A phenylalanine set among leucines and valines, with acidic residues and lysines around them, marks the binding site on the archaeal large ribosomal subunit protein uL23. The binder is a nanobody (VHH). All structures and binding effects described here are computed, and none is measured.

Target sequence: MKRTIILEKVKATEKVVRQIETENVLVFVVDRSISKPEIKKEVENVFDVEVQKVRTHTSKNKKIAYVKLKPEFVAADVATKLGVI

Starting nanobody: QVQLVETGGGLVQPGGSLRLSCTASGFTVSRKFMNWVRQAPGKGLEWLSLINPLDGSTSYADSVKGRFTISRDNAKNTLYLQMNSLQPDDTAVYFCARPSVSRDSQSAVGAKHWGQGTQVTVSS

Predicted structure:
């Protein structure tokens, strides 16, 4: 069965903005069951980027994904298009 | 593979309206950032509008805000640009595009894939 991956935007706190701009990272909330490879594939497909690394942290039954883009891509540009910053 | 085909251009009088269509194949329009851009004769590319794949929110260049509306029809895998109150300086070739977020083309008009364009001419 094909499962749907929903990438939920996070509010642009000062920390999130700094991570986007200095670390080339996008931040999303995903369902706890979604794996790092699945997050990588979905982000690459939706935003037409290449992902260098995915880190995750589970909090309050939700998963926070920190998605670092390869240097050829600009996370801040994606975040601007998303309206996060 | 990936293909974008723009249609709906033509000759229209000042104050008139047109709706442009962009039919996509090889990908799902609703799952990508999608842009409209235009190129007036002898000028560079001008970004017009963007639609966001996550929540469907839209943005517009100031030059077209309030006159142009980007939308899509998921069943037809088609992007639209409704253009109202057209003026002679809206004369251009109009393109739909999947924007690029690469470091090399950080302009609003950078694109991963382009259509062939459709000509819009506004003339009395």
């Amino acid at each position: 069965m094909k499962r749907t991956i929903i990438l939920e935007k996070v509010k642009a706190t000062e920390k999130v903005v700094r991570q986007i701009e200095t670390e080339n990272v996008l931040v999303f909330v995903v369902d706890r069951s979604i794996s790092k490879p699945e997050i990588k594939k979905e982000v690459e497909n939706v935003f037409d980027v290449e992902v260098q690394k995915v880190r995750t942290h589970t909090s309050k039954n939700k998963k926070i994904a920190y998605v670092k883009l390869k240097p050829e891509f600009v996370a801040a540009d994606v975040a601007t298009k998303l309206g996060v910053i | 593979q990936v293909q974008l085909v723009e249609t709906g251009g033509g000759l229209v009088q000042p104050g008139g309206s047109l709706r442009l269509s962009c039919t996509a194949s090889g990908f799902t329009v609703s799952r990508k950032f999608m842009n409209w851009v235009r190129q007036a004769p002898g000028k560079g590319l001008e970004w017009l509008s963007l639609i966001n794949p996550l929540d469907g929110s839209t943005s517009y260049a100031d030059s077209v805000k309030g006159r142009f509306t980007i939308s899509r029809d998921n069943a037809k895998n088609t992007l639209y640009l409704q253009m109202n109150s057209l003026q002679p300086d809206d004369t251009a070739v109009y393109f739909c595009a999947r924007p690029s977020v690469s470091r090399d083309s950080q302009s609003a008009v950078g694109a991963k894939h382009w259509g062939q364009g459709t000509q819009v001419t506004v003339s009395s």

Numbering runs sequentially along each chain and follows no antibody scheme. The target's phenylalanine, Phe47, forms a hydrophobic patch with Leu7, Val46, Val78 and Leu82, bordered by Lys9, Glu42, Asp48 and Lys81. The nanobody's CDR1 and CDR2 loops cover much of this patch, while CDR3 follows the target from Pro71 to Lys81. Each mutant is compared with the parent, the best design up to that point, which changes only where stated.

## Mutant 1, CDR1

Changing binder phenylalanine 33 to isoleucine is computed to be strongly unfavorable. In the parent, the ring rests against target Phe47, Lys81 and Leu82, whereas the mutant cannot be placed reliably on the target. A shorter, β-branched side chain probably cannot cover the same surface.

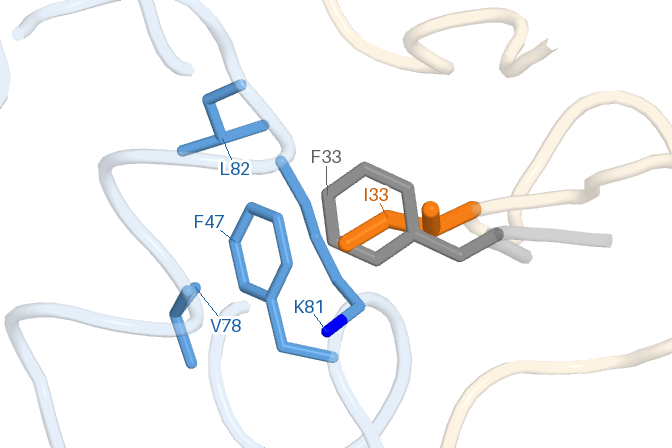
Phenylalanine 33 to isoleucine, with the old side chain in gray, the new one in orange, and target Phe47, Val78, Lys81 and Leu82 in blue. In every panel, a dashed line is a polar contact in that particular model; the discussion ignores those that don't recur across predictions.

## Mutant 2, CDR2

With leucine 54 mutated to aspartate, the nanobody is predicted to bind far worse. Leu54 lies among target Leu7, Lys9, Phe47 and Leu82, and no dependable complex emerges with aspartate. The cost of burying a carboxylate among hydrophobic groups likely outweighs any attraction to Lys9.

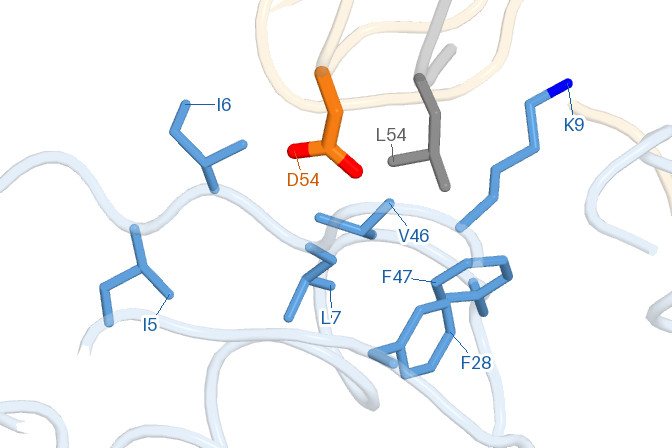
Leucine 54 to aspartate, with target residues including Leu7, Lys9, Phe28 and Phe47.

## Mutant 3, CDR1

Mutating phenylalanine 33 to leucine makes the nanobody less likely to bind, by the model. Leu33 still touches target Lys81 and forms a main-chain hydrogen bond with Val46, but it no longer reaches Phe47 or Leu82. Nearby, binder Lys32 gains packing against target Asn45, and binder Leu54 loses contact with Lys9. Leucine appears to replace only part of the ring's hydrophobic surface.

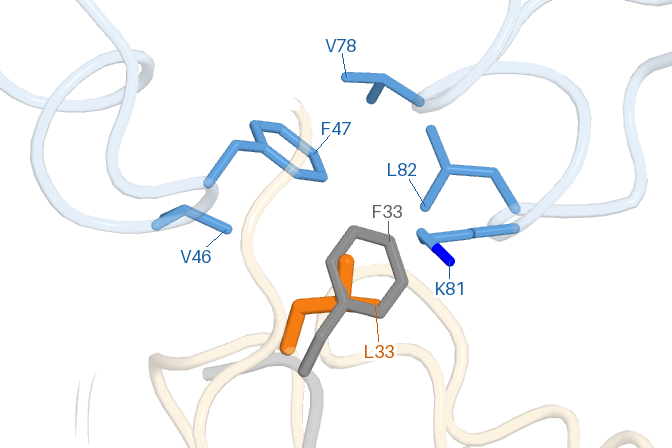
Phenylalanine 33 to leucine, beside target Val46, Phe47, Lys81 and Leu82.

## Mutant 4, CDR3

The valine 101 to lysine mutant is predicted to bind much worse. Binder Val101 pairs its backbone with that of target Val74 and fits its side chain against Asp77, Val78 and Lys81. With lysine, the binding mode becomes uncertain. A long, charged chain plausibly suits this compact, partly nonpolar space poorly, despite the neighboring Asp77.

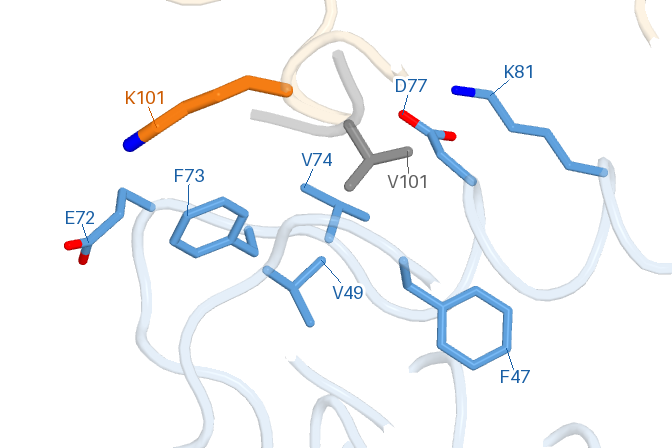
Valine 101 to lysine, with target residues including Phe47, Val74, Asp77 and Lys81.

## Mutant 5, CDR2

Binder aspartate 55 to tyrosine is computed to be unfavorable. A salt bridge to target Lys9 gives way to simple packing against that lysine. In CDR3, Pro99 also loses contact with target Lys81, and Val101 with Asp77. The result suggests that a complementary charge serves this edge of the site better than added aromatic surface.

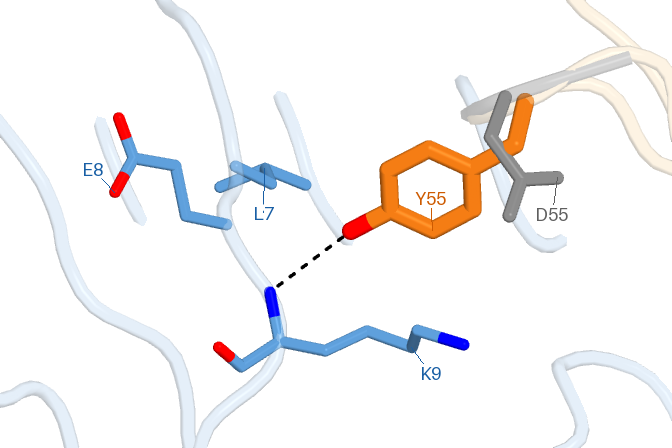
Aspartate 55 to tyrosine, near target Leu7, Glu8 and Lys9.

## Mutant 6, CDR2

By the model, a nanobody carrying leucine 54 to phenylalanine is far less likely to bind. No trustworthy arrangement replaces the leucine's fit against target Leu7, Lys9, Phe47 and Leu82. Together with the aspartate result, this implies that position 54 depends on size and shape as well as hydrophobicity.

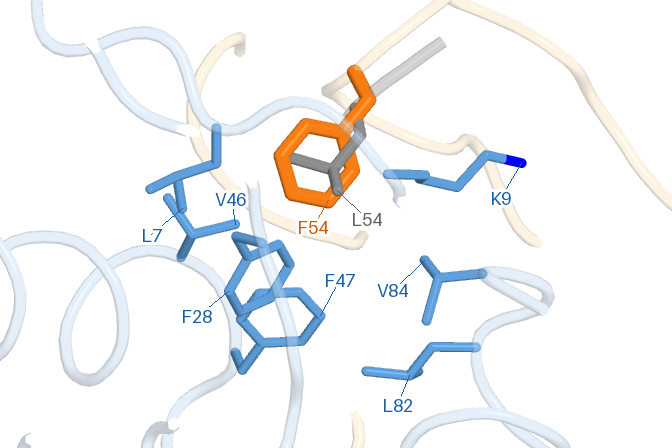
Leucine 54 to phenylalanine, among target residues including Leu7, Phe28, Phe47 and Leu82.

## Mutant 7, CDR3

Mutation of lysine 112 to asparagine gives a nanobody predicted to bind far better. Lys112 lies against target Asp48 and forms a salt bridge with it, while Asn112 only grazes that residue. Binder Lys32 also loses its hydrogen bond to the side chain of target Asn45.

These losses do not explain the gain. One possibility is that, with binder Lys32 and Arg98 already paired to Asp48, another positive charge crowds the area. This mutant becomes the parent.

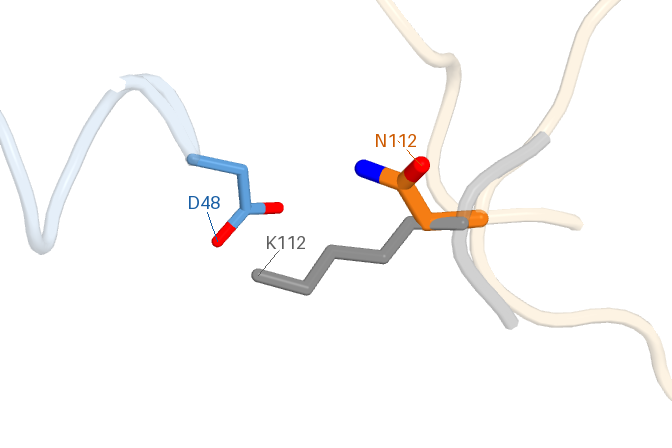
Lysine 112 to asparagine, next to target Asp48.

## Mutant 8, CDR1

In the new parent, phenylalanine 33 to tryptophan is computed to be highly unfavorable. The model finds no convincing placement for the mutant. Tryptophan is still aromatic, but its indole may be too large for the space that phenylalanine occupies between target Phe47, Lys81 and Leu82.

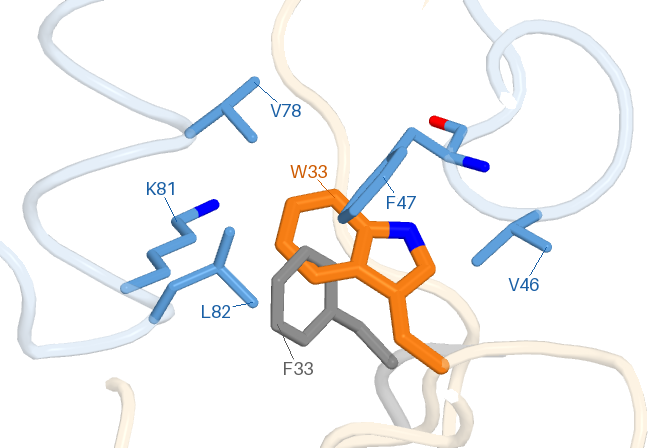
Phenylalanine 33 to tryptophan, with target Phe47, Val78, Lys81 and Leu82.

## Mutant 9, CDR3

The nanobody is predicted to bind far worse when valine 101 is changed to phenylalanine. The ring keeps the contacts with target Asp77, Val78 and Lys81 and adds Val49, and the backbone bond to Val74 survives. However, binder Asn52 loses its hydrogen bond to the backbone of target Leu82, and binder Pro99 separates from Lys81. As with lysine, the side chain may be too large, here disturbing the fit of other residues.

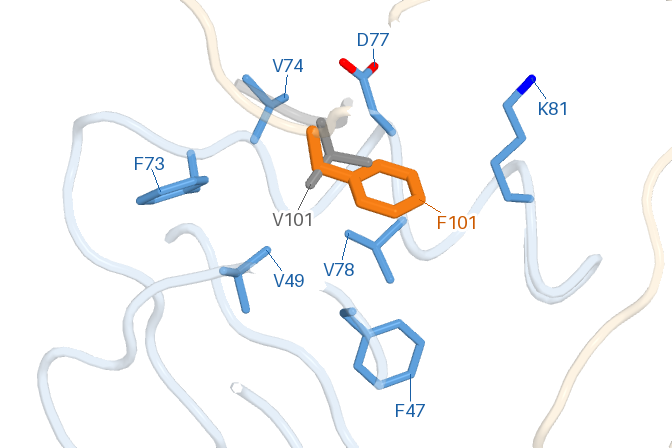
Valine 101 to phenylalanine, with target residues including Val49, Val74, Asp77, Val78 and Lys81.

## Mutant 10, CDR1

Lysine 32 to arginine leaves the nanobody much less likely to bind, according to the model. Arg32 retains the salt bridge to target Asp48 and the hydrogen bond to the Asn45 backbone, and it adds packing and a side-chain hydrogen bond with Asn45. Meanwhile, the bond from binder Asn52 to the backbone of target Leu82 disappears. The bulkier guanidinium group may shift the nanobody, although the contacts hardly account for so large a penalty.

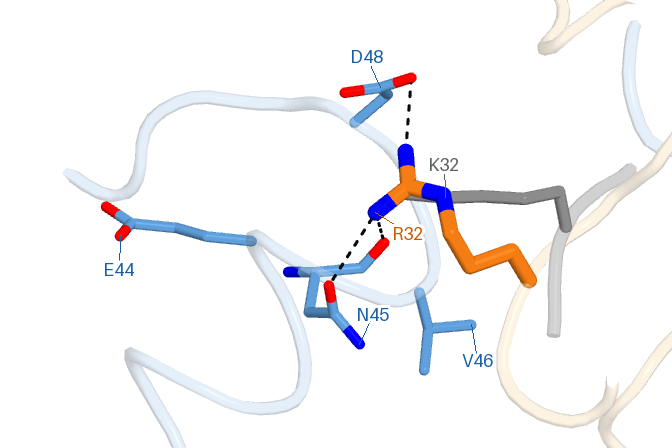
Lysine 32 to arginine, beside target Glu44, Asn45, Val46 and Asp48.

## Mutant 11, CDR3

Changing binder serine 100 to glutamate is computed to be very unfavorable. The serine only brushes target Asp77 and Lys81, and the glutamate has marginal contact with Lys81 alone. The clearer change is at binder Val101, which loses its backbone bond to target Val74 and its packing against Asp77. Repulsion between the new carboxylate and Asp77 could be displacing the loop.

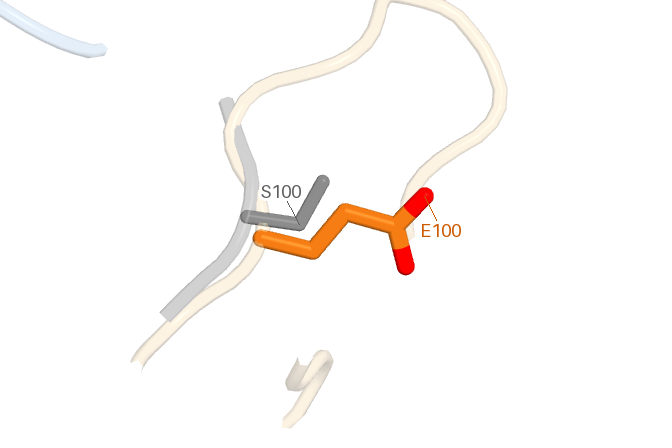
Serine 100 to glutamate, with no target residue near enough to be drawn.

## Mutant 12, CDR1

The phenylalanine 33 to valine mutant is predicted to bind far worse. Without the ring against target Phe47, Lys81 and Leu82, the complex is again poorly defined. Valine and isoleucine both fare worse than leucine, which suggests that β-branching or short reach compounds the loss of the ring, while tryptophan points to an upper limit on size.

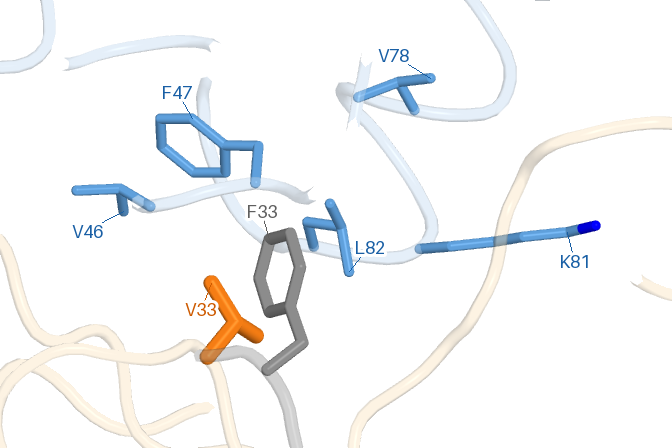
Phenylalanine 33 to valine, near target Val46, Phe47, Lys81 and Leu82.

## Mutant 13, CDR3

Binder arginine 98 to lysine is computed to be roughly neutral. Either side chain forms the salt bridge with target Asp48, so the charge seems to matter more than the group that carries it. Binder Lys32 gains packing against Asp48, and Leu54 against target Phe28, without evident benefit. The parent keeps Arg98.

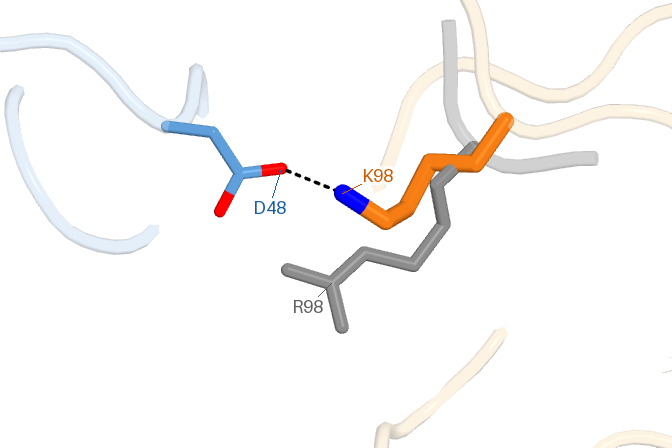
Arginine 98 to lysine, with target Asp48.

## Mutant 14, CDR3

With serine 102 mutated to arginine, the nanobody is more likely to bind, by the model. Ser102 scarcely reaches target Glu72, Phe73 and Val74, whereas Arg102 lies against Phe73. A hydrogen bond also appears between the backbone of binder Ser107 and target Lys81. The long side chain probably covers the aromatic ring well, and its charge may complement nearby Glu72. Arg102 is carried forward alongside Asn112.

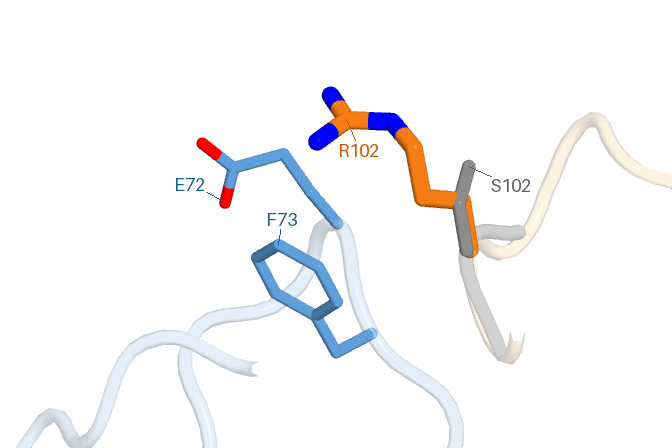
Serine 102 to arginine, beside target Glu72 and Phe73.

## Mutant 15, CDR3

Mutating the newly introduced arginine 102 to threonine is computed to be unfavorable. Threonine also touches target Phe73, so that contact alone does not explain the difference. Like serine, it lacks the length and positive charge of arginine, either of which could be responsible. Arg102 stays.

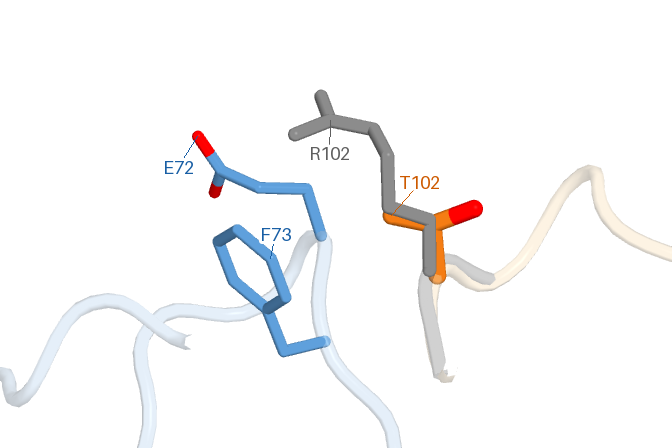
Arginine 102 to threonine, beside target Glu72 and Phe73.

## Mutant 16, CDR3

The glutamine 106 to proline mutant is predicted to bind better. Although binder Gln106 touches target Val74 in the starting design, it has no persistent contact in the parent, and neither does the proline. Any benefit is therefore likely indirect, perhaps because proline restricts CDR3 to a suitable shape. Pro106 joins Arg102 and Asn112 in the parent.

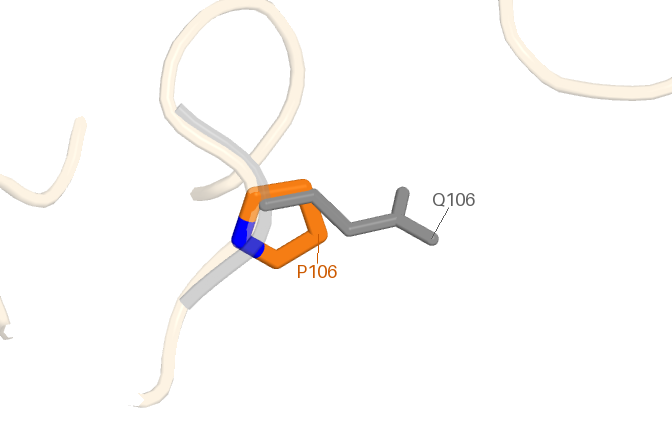
Glutamine 106 to proline, with no target residue within drawing distance.

## Mutant 17, CDR2

Proline 53 to tryptophan makes binding far less likely, by the model. Binder Pro53 sits against target Val46. Tryptophan keeps that contact and extends to Phe47, but binder Leu54 loses its own contact with Phe47. The indole seems to compete with its neighbor, and removing the proline may also loosen the loop.

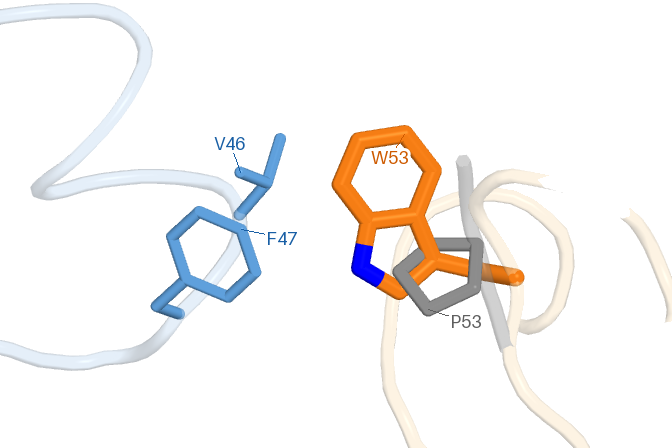
Proline 53 to tryptophan, with target Val46 and Phe47.

## Final design and site preferences

The best design of the series combines serine 102 to arginine, glutamine 106 to proline and lysine 112 to asparagine. It is predicted to bind far better than the starting nanobody, and its interface is modelled with confidence.

Final nanobody: QVQLVETGGGLVQPGGSLRLSCTASGFTVSRKFMNWVRQAPGKGLEWLSLINPLDGSTSYADSVKGRFTISRDNAKNTLYLQMNSLQPDDTAVYFCARPSVRRDSPSAVGANHWGQGTQVTVSS

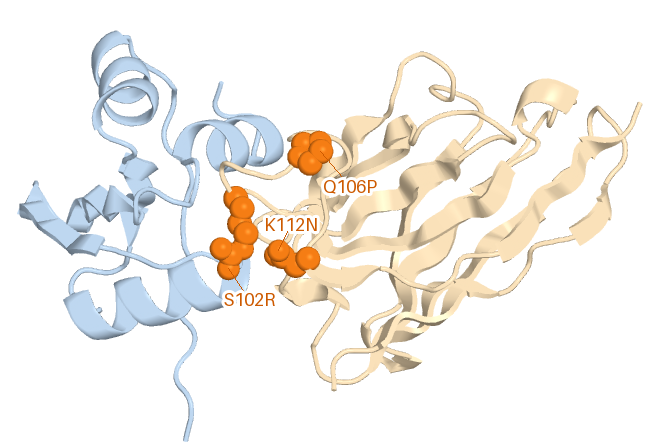
The whole final complex, with the target in pale blue, the binder in pale orange, and side chains that differ from the start as orange spheres.

The predictions favor a closely fitted hydrophobic center. On the binder, this means phenylalanine at 33 and leucine at 54 against target Phe47 and Leu82, proline at 53 against Val46, and a compact valine at 101 against Val78. Binder Val101 and Arg103 further secure CDR3 through backbone hydrogen bonds to target Val74 and Glu72.

Around this center, the favored design pairs binder Arg31 with target Glu42, binder Asp55 with Lys9, and binder Lys32 with Asp48, which also accepts either arginine or lysine from position 98. In CDR3, the model prefers arginine at 102 against target Phe73, proline at 106, and neutral asparagine over lysine at 112.

The predictions argue against smaller or larger replacements for Phe33, extra bulk at 53, 54 or 101, and charge at 54 or 101. They also disfavor arginine at 32, tyrosine at 55 and glutamate at 100. On this surface, a larger side chain that gains contacts at the expense of other binder residues is expected to weaken binding.